Interviewer: This site on a nucleotidyltransferase from Eubacteriales mixes greasy side chains with acidic ones, so a 70-residue minibinder has to cover the former without burying the latter unpaired.

The target is: MIYTVDEIRAIMSPIAAIHGVKRVSLFGSYARGEATEDSDVDLLIDRGAIRTAFQMGDLYEELSDALAKELDLVTTKGVGRQFRENIMRDEVLLWDSMDGSDRPTSPSAV

The starting binder is: SRKEQLAEAKKEFKKVIKKADDKTRFRFGRQFKKAKVAFDMEDVDEEEKDYQSRLVEKFQKAMEEFKKEQ

This is the structural model for those sequences.
């Protein structure tokens, strides 16, 4: 099975919110519209509130369980500048805590 | 070191997945990638270092058991 970008966003967004992730982007074949049934889901995260290796392992496990596909999870601190610049060309923003936590989400914002 | 242990596990993983069925490949892939991202955490205390080591050791042990069954 091959997810759409919107399906991936719907699955991962509540998990990112619960774990306090700052930002999640899709890269790789899914971001390029080139995914096959064997493709990994490739996520780049800005870890936000995640501070420990235990928390990072928990995030990985929960996302991997929910996606039911092989997940490649990388952090913005864990990649070099050249790699980060390369994936920026194809990167698709999935979730941003500023849209969910730094802005009004109540009816008063309308 | 922990990083050298992870690198050794990655090498063995690449050999094992060529012979594994889809379920085993998925399980080992998850174990390896969980360890990999946990190692992106820089300022880890001793409990976290133990956690990181246990992730790799569990993964290595699982791969060794798989090889014995082949």
């Amino acid at each position: 099975m091959i997810y759409t970008v919107d399906e991936i966003r719907a699955i991962m967004s509540p998990i990112a919110a619960i774990h306090g992730v700052k930002r999640v982007s899709l890269f790789g074949s899914y971001a390029r519209g080139e995914a096959t049934e064997d493709s990994d889901v490739d996520l780049l995260i800005d870890r936000g509130a995640i501070r420990t290796a235990f928390q990072m392992g928990d995030l990985y496990e929960e996302l991997s369980d929910a996606l039911a596909k092989e997940l490649d999870l990388v952090t913005t601190k864990g990649v070099g500048r050249q790699f980060r610049e390369n994936i920026m060309r194809d990167e698709v923003l999935l979730w941003d805590s500023m849209d969910g936590s730094d802005r009004p989400t109540s009816p008063s914002a309308v | 070191s922990r990083k050298e242990q992870l690198a050794e596990a990655k090498k063995e993983f690449k050999k094992v997945i060529k012979k594994a069925d889809d379920k085993t490949r998925f399980r080992f892939g998850r174990q390896f990638k969980k360890a990999k991202v946990a190692f992106d955490m820089e300022d880890v205390d001793e409990e976290e270092k133990d956690y990181q080591s246990r992730l790799v050791e569990k993964f290595q042990k699982a791969m060794e058991e798989f090889k014995k069954e082949q």

Designer: Every structure and binding verdict here is computed, not measured. Each round edits the binder and is compared with the baseline, the best design so far.

Interviewer: Round one is K to R at position 33, V to L at 44 and E to F at 48. K33 pairs with target D40 and E70, V44 grazes target A53, and E48 lies against target T52, A53 and F54. Does binding go down?

Designer: Yes, the predicted drop is large, with no reliable pose. Phenylalanine cannot keep E48's hydrogen bond to the target's A53 backbone, which may matter, but the edits aren't separated.

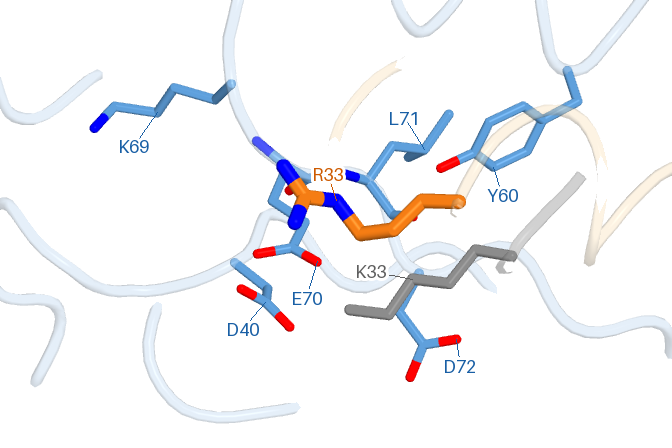
K to R at position 33, overlaid on the baseline pose near target D40, Y60 and E70, with the old side chain gray, the new orange and the target's blue. These views use one predicted model apiece and draw its polar contacts as dashes; the description keeps to bonds found in a majority of the models.

Interviewer: Does F to Y at position 13, a first-helix residue without a steady target contact, compromise recognition?

Designer: No, predicted recognition improves, and this becomes the baseline. Y13 hydrogen-bonds to target E70. The added hydroxyl probably supplies that acid with a partner while preserving the ring.

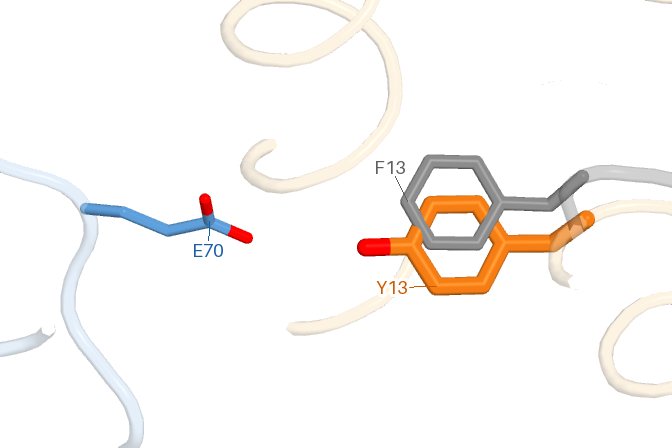
F to Y at position 13, with target E70.

Interviewer: Next come K to R at 33, A to V at 38 and M to F at 41. K33 bridges target D40 and E70, A38 skims target A53 and M56, and M41, in a loop, meets target R47, R51, T52, A53 and M56. Worth it?

Designer: Probably, since a gain is predicted, and all three carry forward. R33 and F41 keep those partners, while V38 now rests against A53 and M56. Fuller nonpolar packing may help, though no edit can claim the credit alone.

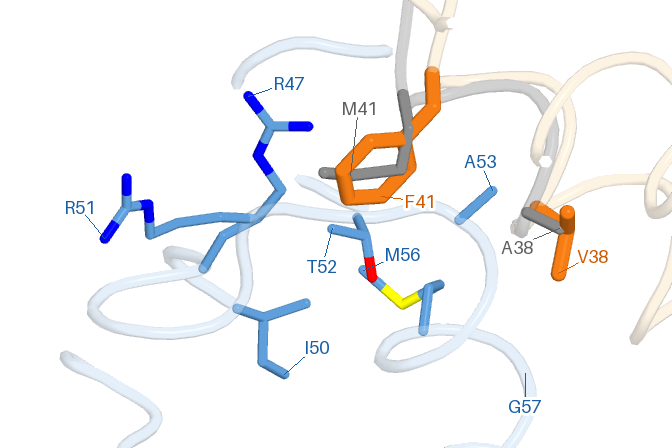
M to F at 41 and A to V at 38, with target R47, A53 and M56.

Interviewer: Is R to K at both 30 and 33, with E to A at 47, favourable? The arginines pair with target E61, D65, D40 and E70, and E47 leans on target F54.

Designer: No, it is predicted to be strongly unfavourable. The salt bridges survive, but A47 hardly reaches F54, position 30 loses its hydrogen bond to target S64, and binder V38 loses its packing. Any of these could contribute.

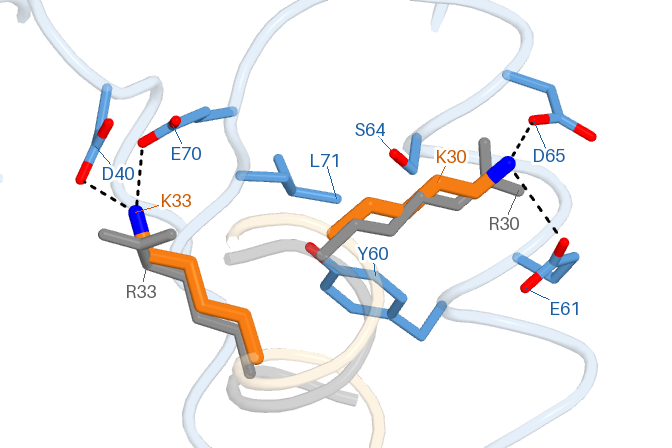
R to K at 30 and 33, with target D40, E61, D65 and E70.

Interviewer: V37, on the second helix, sits against target M56, Y60 and L73. After V to F at 37, does binding fall?

Designer: Yes, steeply in the prediction, and no dependable pose emerges. The ring is probably too large for the space valine fills.

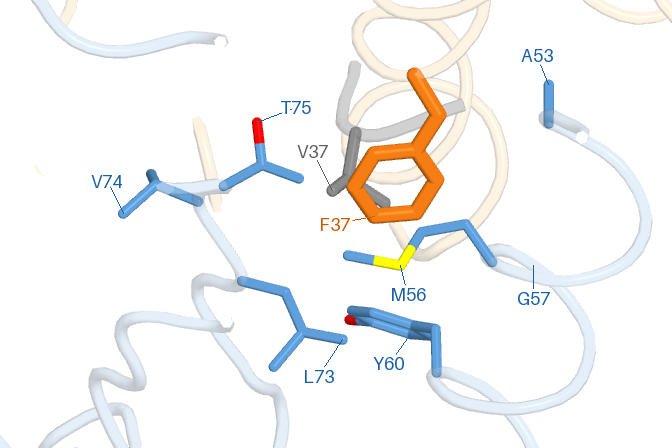
V to F at 37, with target M56, Y60 and L73.

Interviewer: R30 bridges target E61 and D65 and hydrogen-bonds to S64. Does R to Y at 30 compromise recognition?

Designer: Yes, predicted recognition suffers badly. Y30 lies against target Y60 and S64 but makes none of those polar links. Aromatic packing seems a poor substitute for positive charge beside two acids.

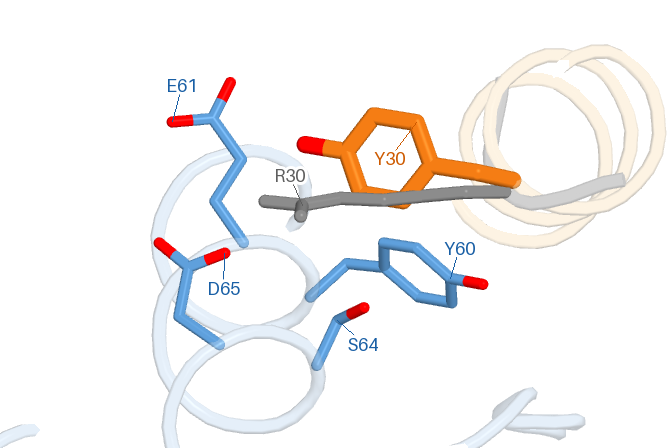
R to Y at 30, with target Y60, E61, S64 and D65.

Interviewer: Consider F to Y at 41, E to K at 47 and Y to F at 51. F41 covers the target patch from R47 to M56, E47 touches target F54, and Y51 touches target A53 and F54. Worth making?

Designer: Probably not, as binding is predicted to fall sharply. All three keep their partners, and Y41 adds a hydrogen bond to the target's I50 backbone. Binder E48 loses its packing on target A53, but the contacts hardly explain so large a fall.

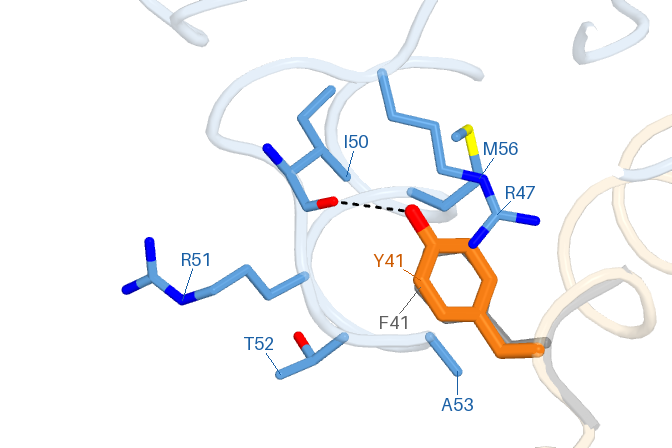
F to Y at 41, with target I50, R51 and M56.

Interviewer: Is V to I at 37 favourable, given valine's contacts with target M56, Y60 and L73?

Designer: No, the predicted loss is large. I37 keeps those and reaches target V74, but binder V38 loses target M56 and binder D40 loses target G78. Even one extra carbon may wedge the neighbours away.

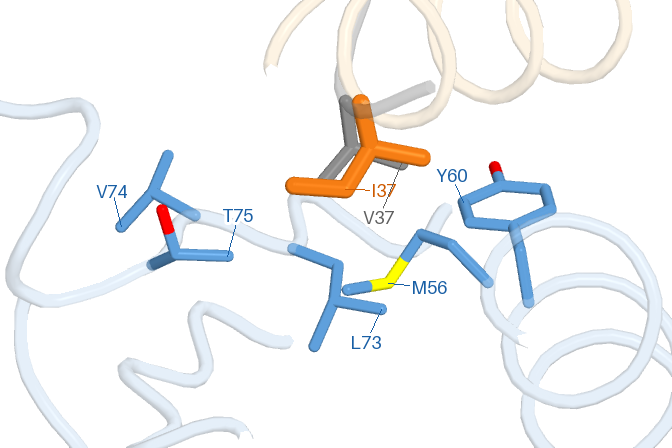
V to I at 37, with target M56, Y60, L73 and V74.

Interviewer: Now take R to E at 27, which has no steady target contact, and R to K at 30 and 33, which bridge the target's acids. Does binding drop?

Designer: No, it is predicted to stay about level, and the baseline stands. E27 remains uninvolved, K30 bridges only target D65, and K33 holds target D40 and E70. Round four has the same lysines, so suspicion there shifts to alanine at 47, unless E27 compensates here.

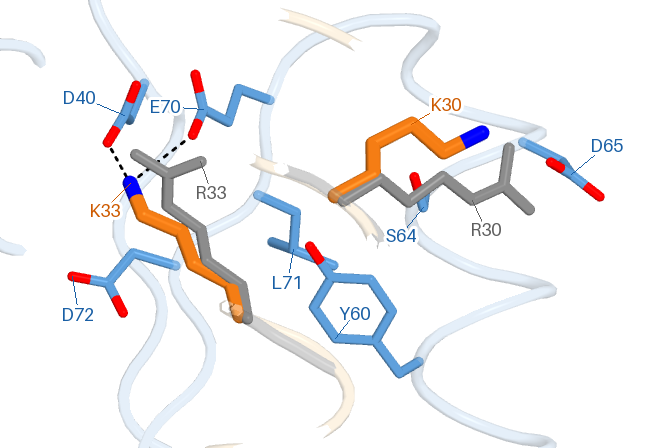
R to K at 30 and 33, with target D40, D65 and E70.

Interviewer: Do R to K at 33, K to P at 34 and V to A at 38 compromise recognition? R33 bridges target D40 and E70, K34 bridges target E61 and lies along G57 and Y60, and V38 meets target A53 and M56.

Designer: Yes, severely, by prediction, with no trustworthy pose. Proline is my main suspect, since it removes a charge and tends to break helices, though it isn't isolated.

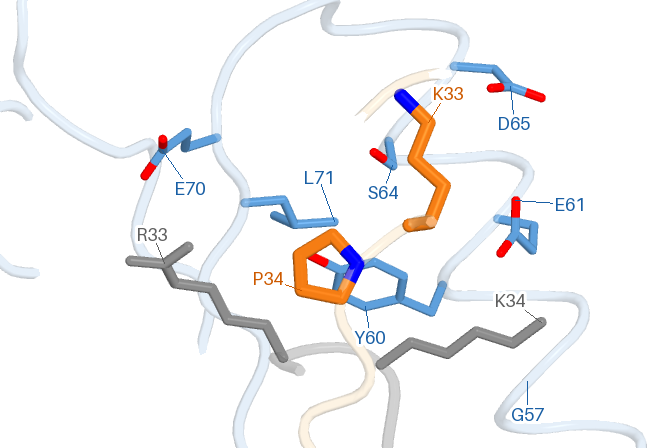
R to K at 33 and K to P at 34, overlaid on the baseline pose near target Y60, E61 and E70.

Interviewer: What about F to W at 41, where phenylalanine contacts target R47, R51, T52, A53 and M56? Worth it?

Designer: Probably not; predicted binding falls. W41 adds contact with target I50 and a hydrogen bond to the target's R51 backbone. The bigger ring may fit awkwardly, but the contacts themselves don't account for the loss.

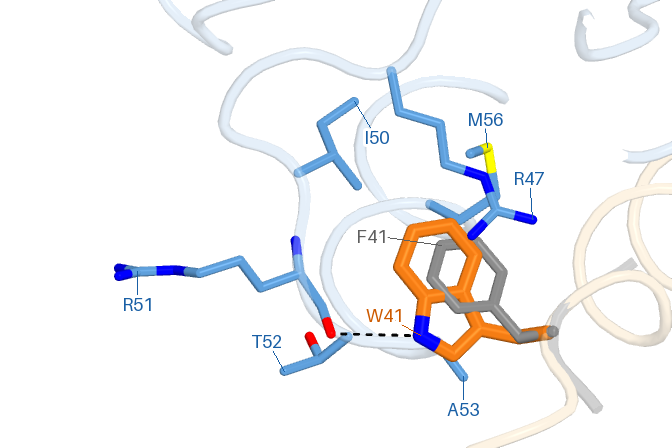
F to W at 41, with target I50, R51 and M56.

Interviewer: Are R to M at 25, R to L at 33 and E to K at 47 favourable? R25 brushes target E70, R33 bridges target D40 and E70, and E47 touches target F54.

Designer: No, they are predicted to be very unfavourable. M25 and K47 keep their contacts, but L33 lies against target Y60, E70 and D72 without salt bridges, and binder V37 loses Y60. Covering acids with a greasy side chain is a plausible cost.

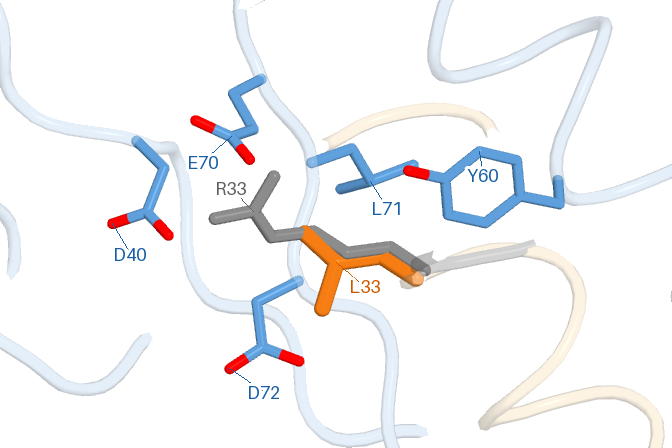
R to L at 33, with target D40, Y60, E70 and D72.

Interviewer: Take R to E at 25, E to K at 47 and E to D at 48. R25 grazes target E70, E47 meets target F54, and E48 hydrogen-bonds to the target's A53 backbone. Does binding decline?

Designer: Yes, a large decline is predicted, without a convincing pose. Aspartate may be too short for that bond, and either charge reversal could also hurt.

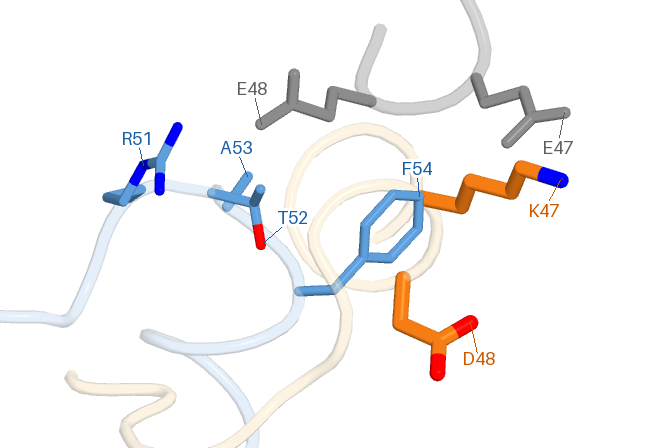
E to D at 48 and E to K at 47, overlaid on the baseline pose near target T52, A53 and F54.

Interviewer: Does recognition suffer with R to I at 30, K to V at 34 and V to F at 37? R30 and K34 both bridge target E61, and V37 contacts target M56, Y60 and L73.

Designer: Yes, heavily, and the prediction settles on no pose. F37 is already damaging alone, and removing two positive charges probably doesn't help.

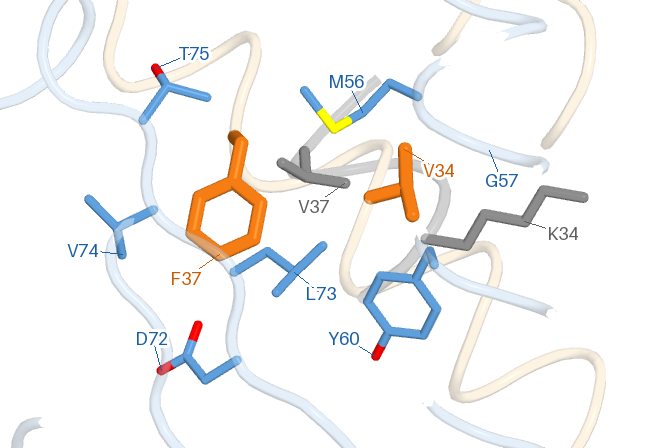
V to F at 37 and K to V at 34, with target M56, Y60 and L73.

Interviewer: Y51, on the third helix, covers target A53 and F54. Is Y to R at 51 worthwhile?

Designer: Probably not. Predicted binding plunges and the pose becomes uncertain. That nonpolar patch likely suits a ring better than a flexible, charged chain.

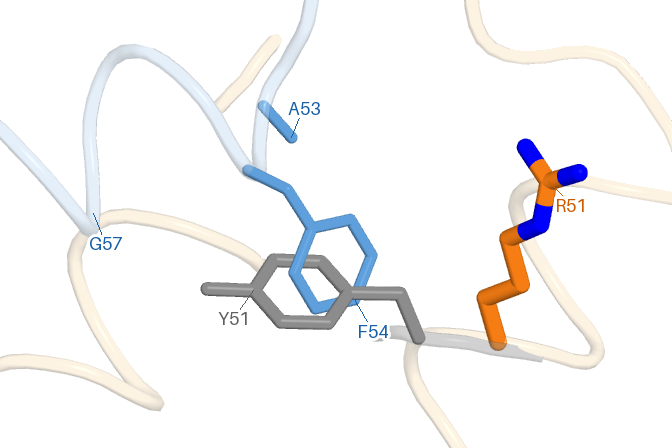
Y to R at 51, with target A53 and F54.

Interviewer: The binder's D40 hydrogen-bonds to target T75 and touches G78. Is D to S at 40 favourable?

Designer: No, it is computed to be much worse, with no reliable pose. Serine can hydrogen-bond, but may lack the reach or charge needed here.

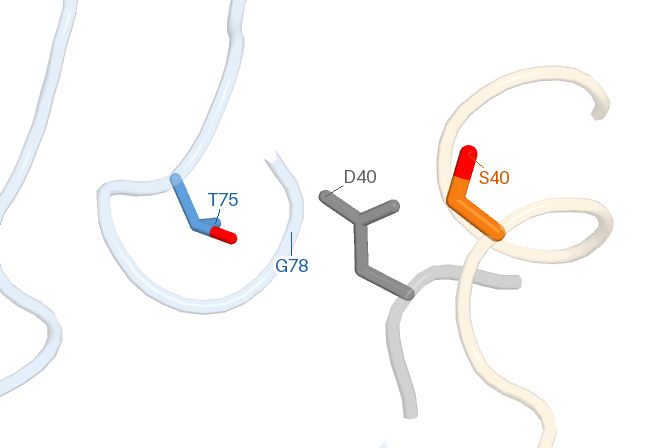
D to S at 40, overlaid on the baseline pose near target T75 and G78.

Interviewer: With V to Q at 37, amid target M56, Y60 and L73, does binding weaken?

Designer: Yes, greatly in the model, which finds no firm pose. Glutamine is longer and polar, so along with phenylalanine and isoleucine it suggests a tight, nonpolar space.

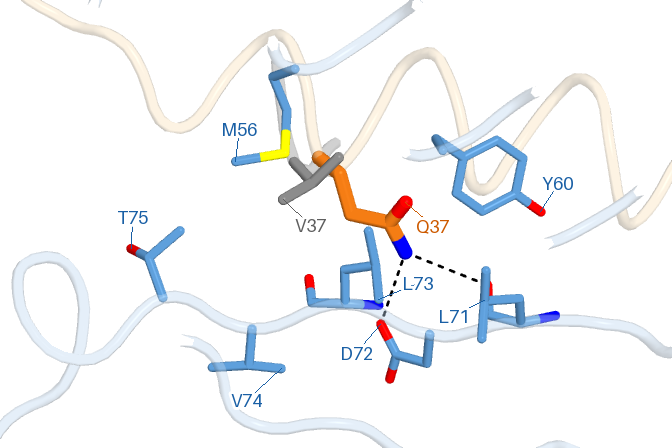
V to Q at 37, with target M56, Y60 and L73.

Interviewer: Do V to A at 38, E to L at 47 and Q to R at 52 compromise recognition? V38 rests on target A53 and M56, E47 on target F54, and Q52 just reaches target A53.

Designer: Yes, predicted recognition is far poorer, with no credible pose. A38 is present in the starting design, which does have a pose, so the other edits or the combination seem likelier causes.

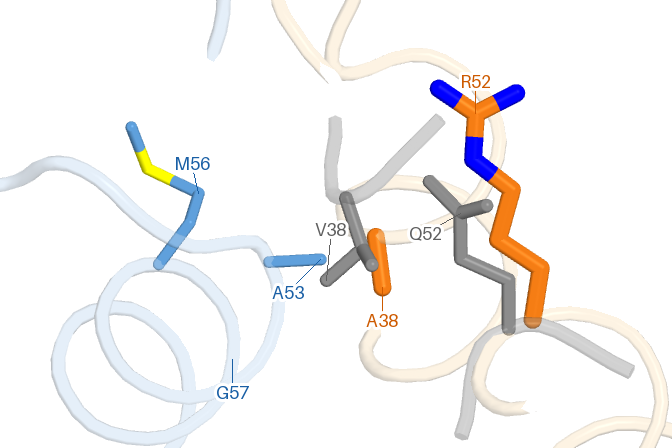
V to A at 38 and Q to R at 52, with target A53 and M56.

Interviewer: Consider F to L at 28, R to K at 33 and F to I at 41. F28 has no steady target contact, R33 bridges target D40 and E70, and F41 covers the target patch from R47 to M56. Worth it?

Designer: Probably, yes. A gain is predicted, and this becomes the baseline. L28 stays off the interface, K33 keeps both bridges and adds packing on E70, and I41 keeps phenylalanine's partners. Binder D40 trades packing on target G78 for T75. The compact isoleucine may seat better, but its effect isn't isolated.

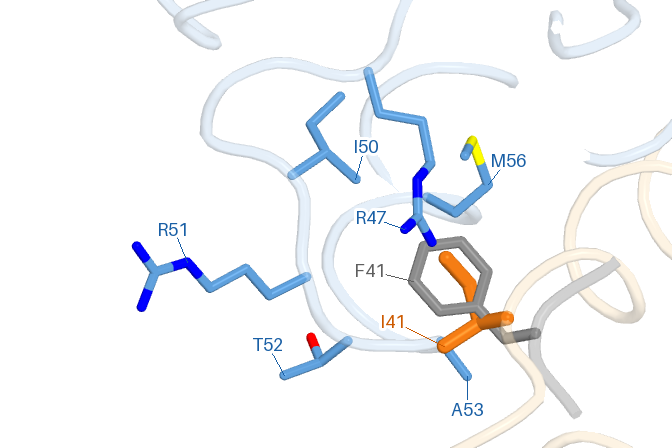
F to I at 41, with target R47, R51, A53 and M56.

Interviewer: Which design comes out best overall?

Designer: That one, with a confidently modelled interface and predicted binding far better than the start. It retains F to Y at 13, F to L at 28, A to V at 38 and M to I at 41, with lysine restored at 33.

Its sequence is: SRKEQLAEAKKEYKKVIKKADDKTRFRLGRQFKKAKVVFDIEDVDEEEKDYQSRLVEKFQKAMEEFKKEQ

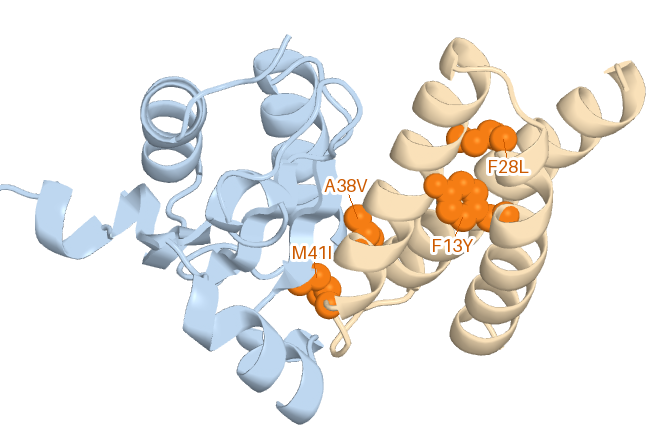
The whole final complex, target pale blue and binder pale orange, with side chains that differ from the start as orange spheres.

Interviewer: So what does this target want from a binder?

Designer: The predictions favour positive side chains facing its acids: binder R30 and K34 at target E61, R30 also at D65, lysine or arginine at 33 for target D40 and E70, and K36 at target D72. Tyrosine at 13 is also favoured.

For the target's greasy surface, they favour valine at 37, compact nonpolar residues at 38 and 41, and Y51 over target A53 and F54. They also favour keeping binder D40 and E48 for their hydrogen bonds, and E47, though neither glutamate is edited alone.

They argue against enlarging 37, tryptophan at 41, arginine at 51, proline within the second helix, and removing the positive charges that face the acids. Here, extra contacts alone are no guarantee of better predicted binding.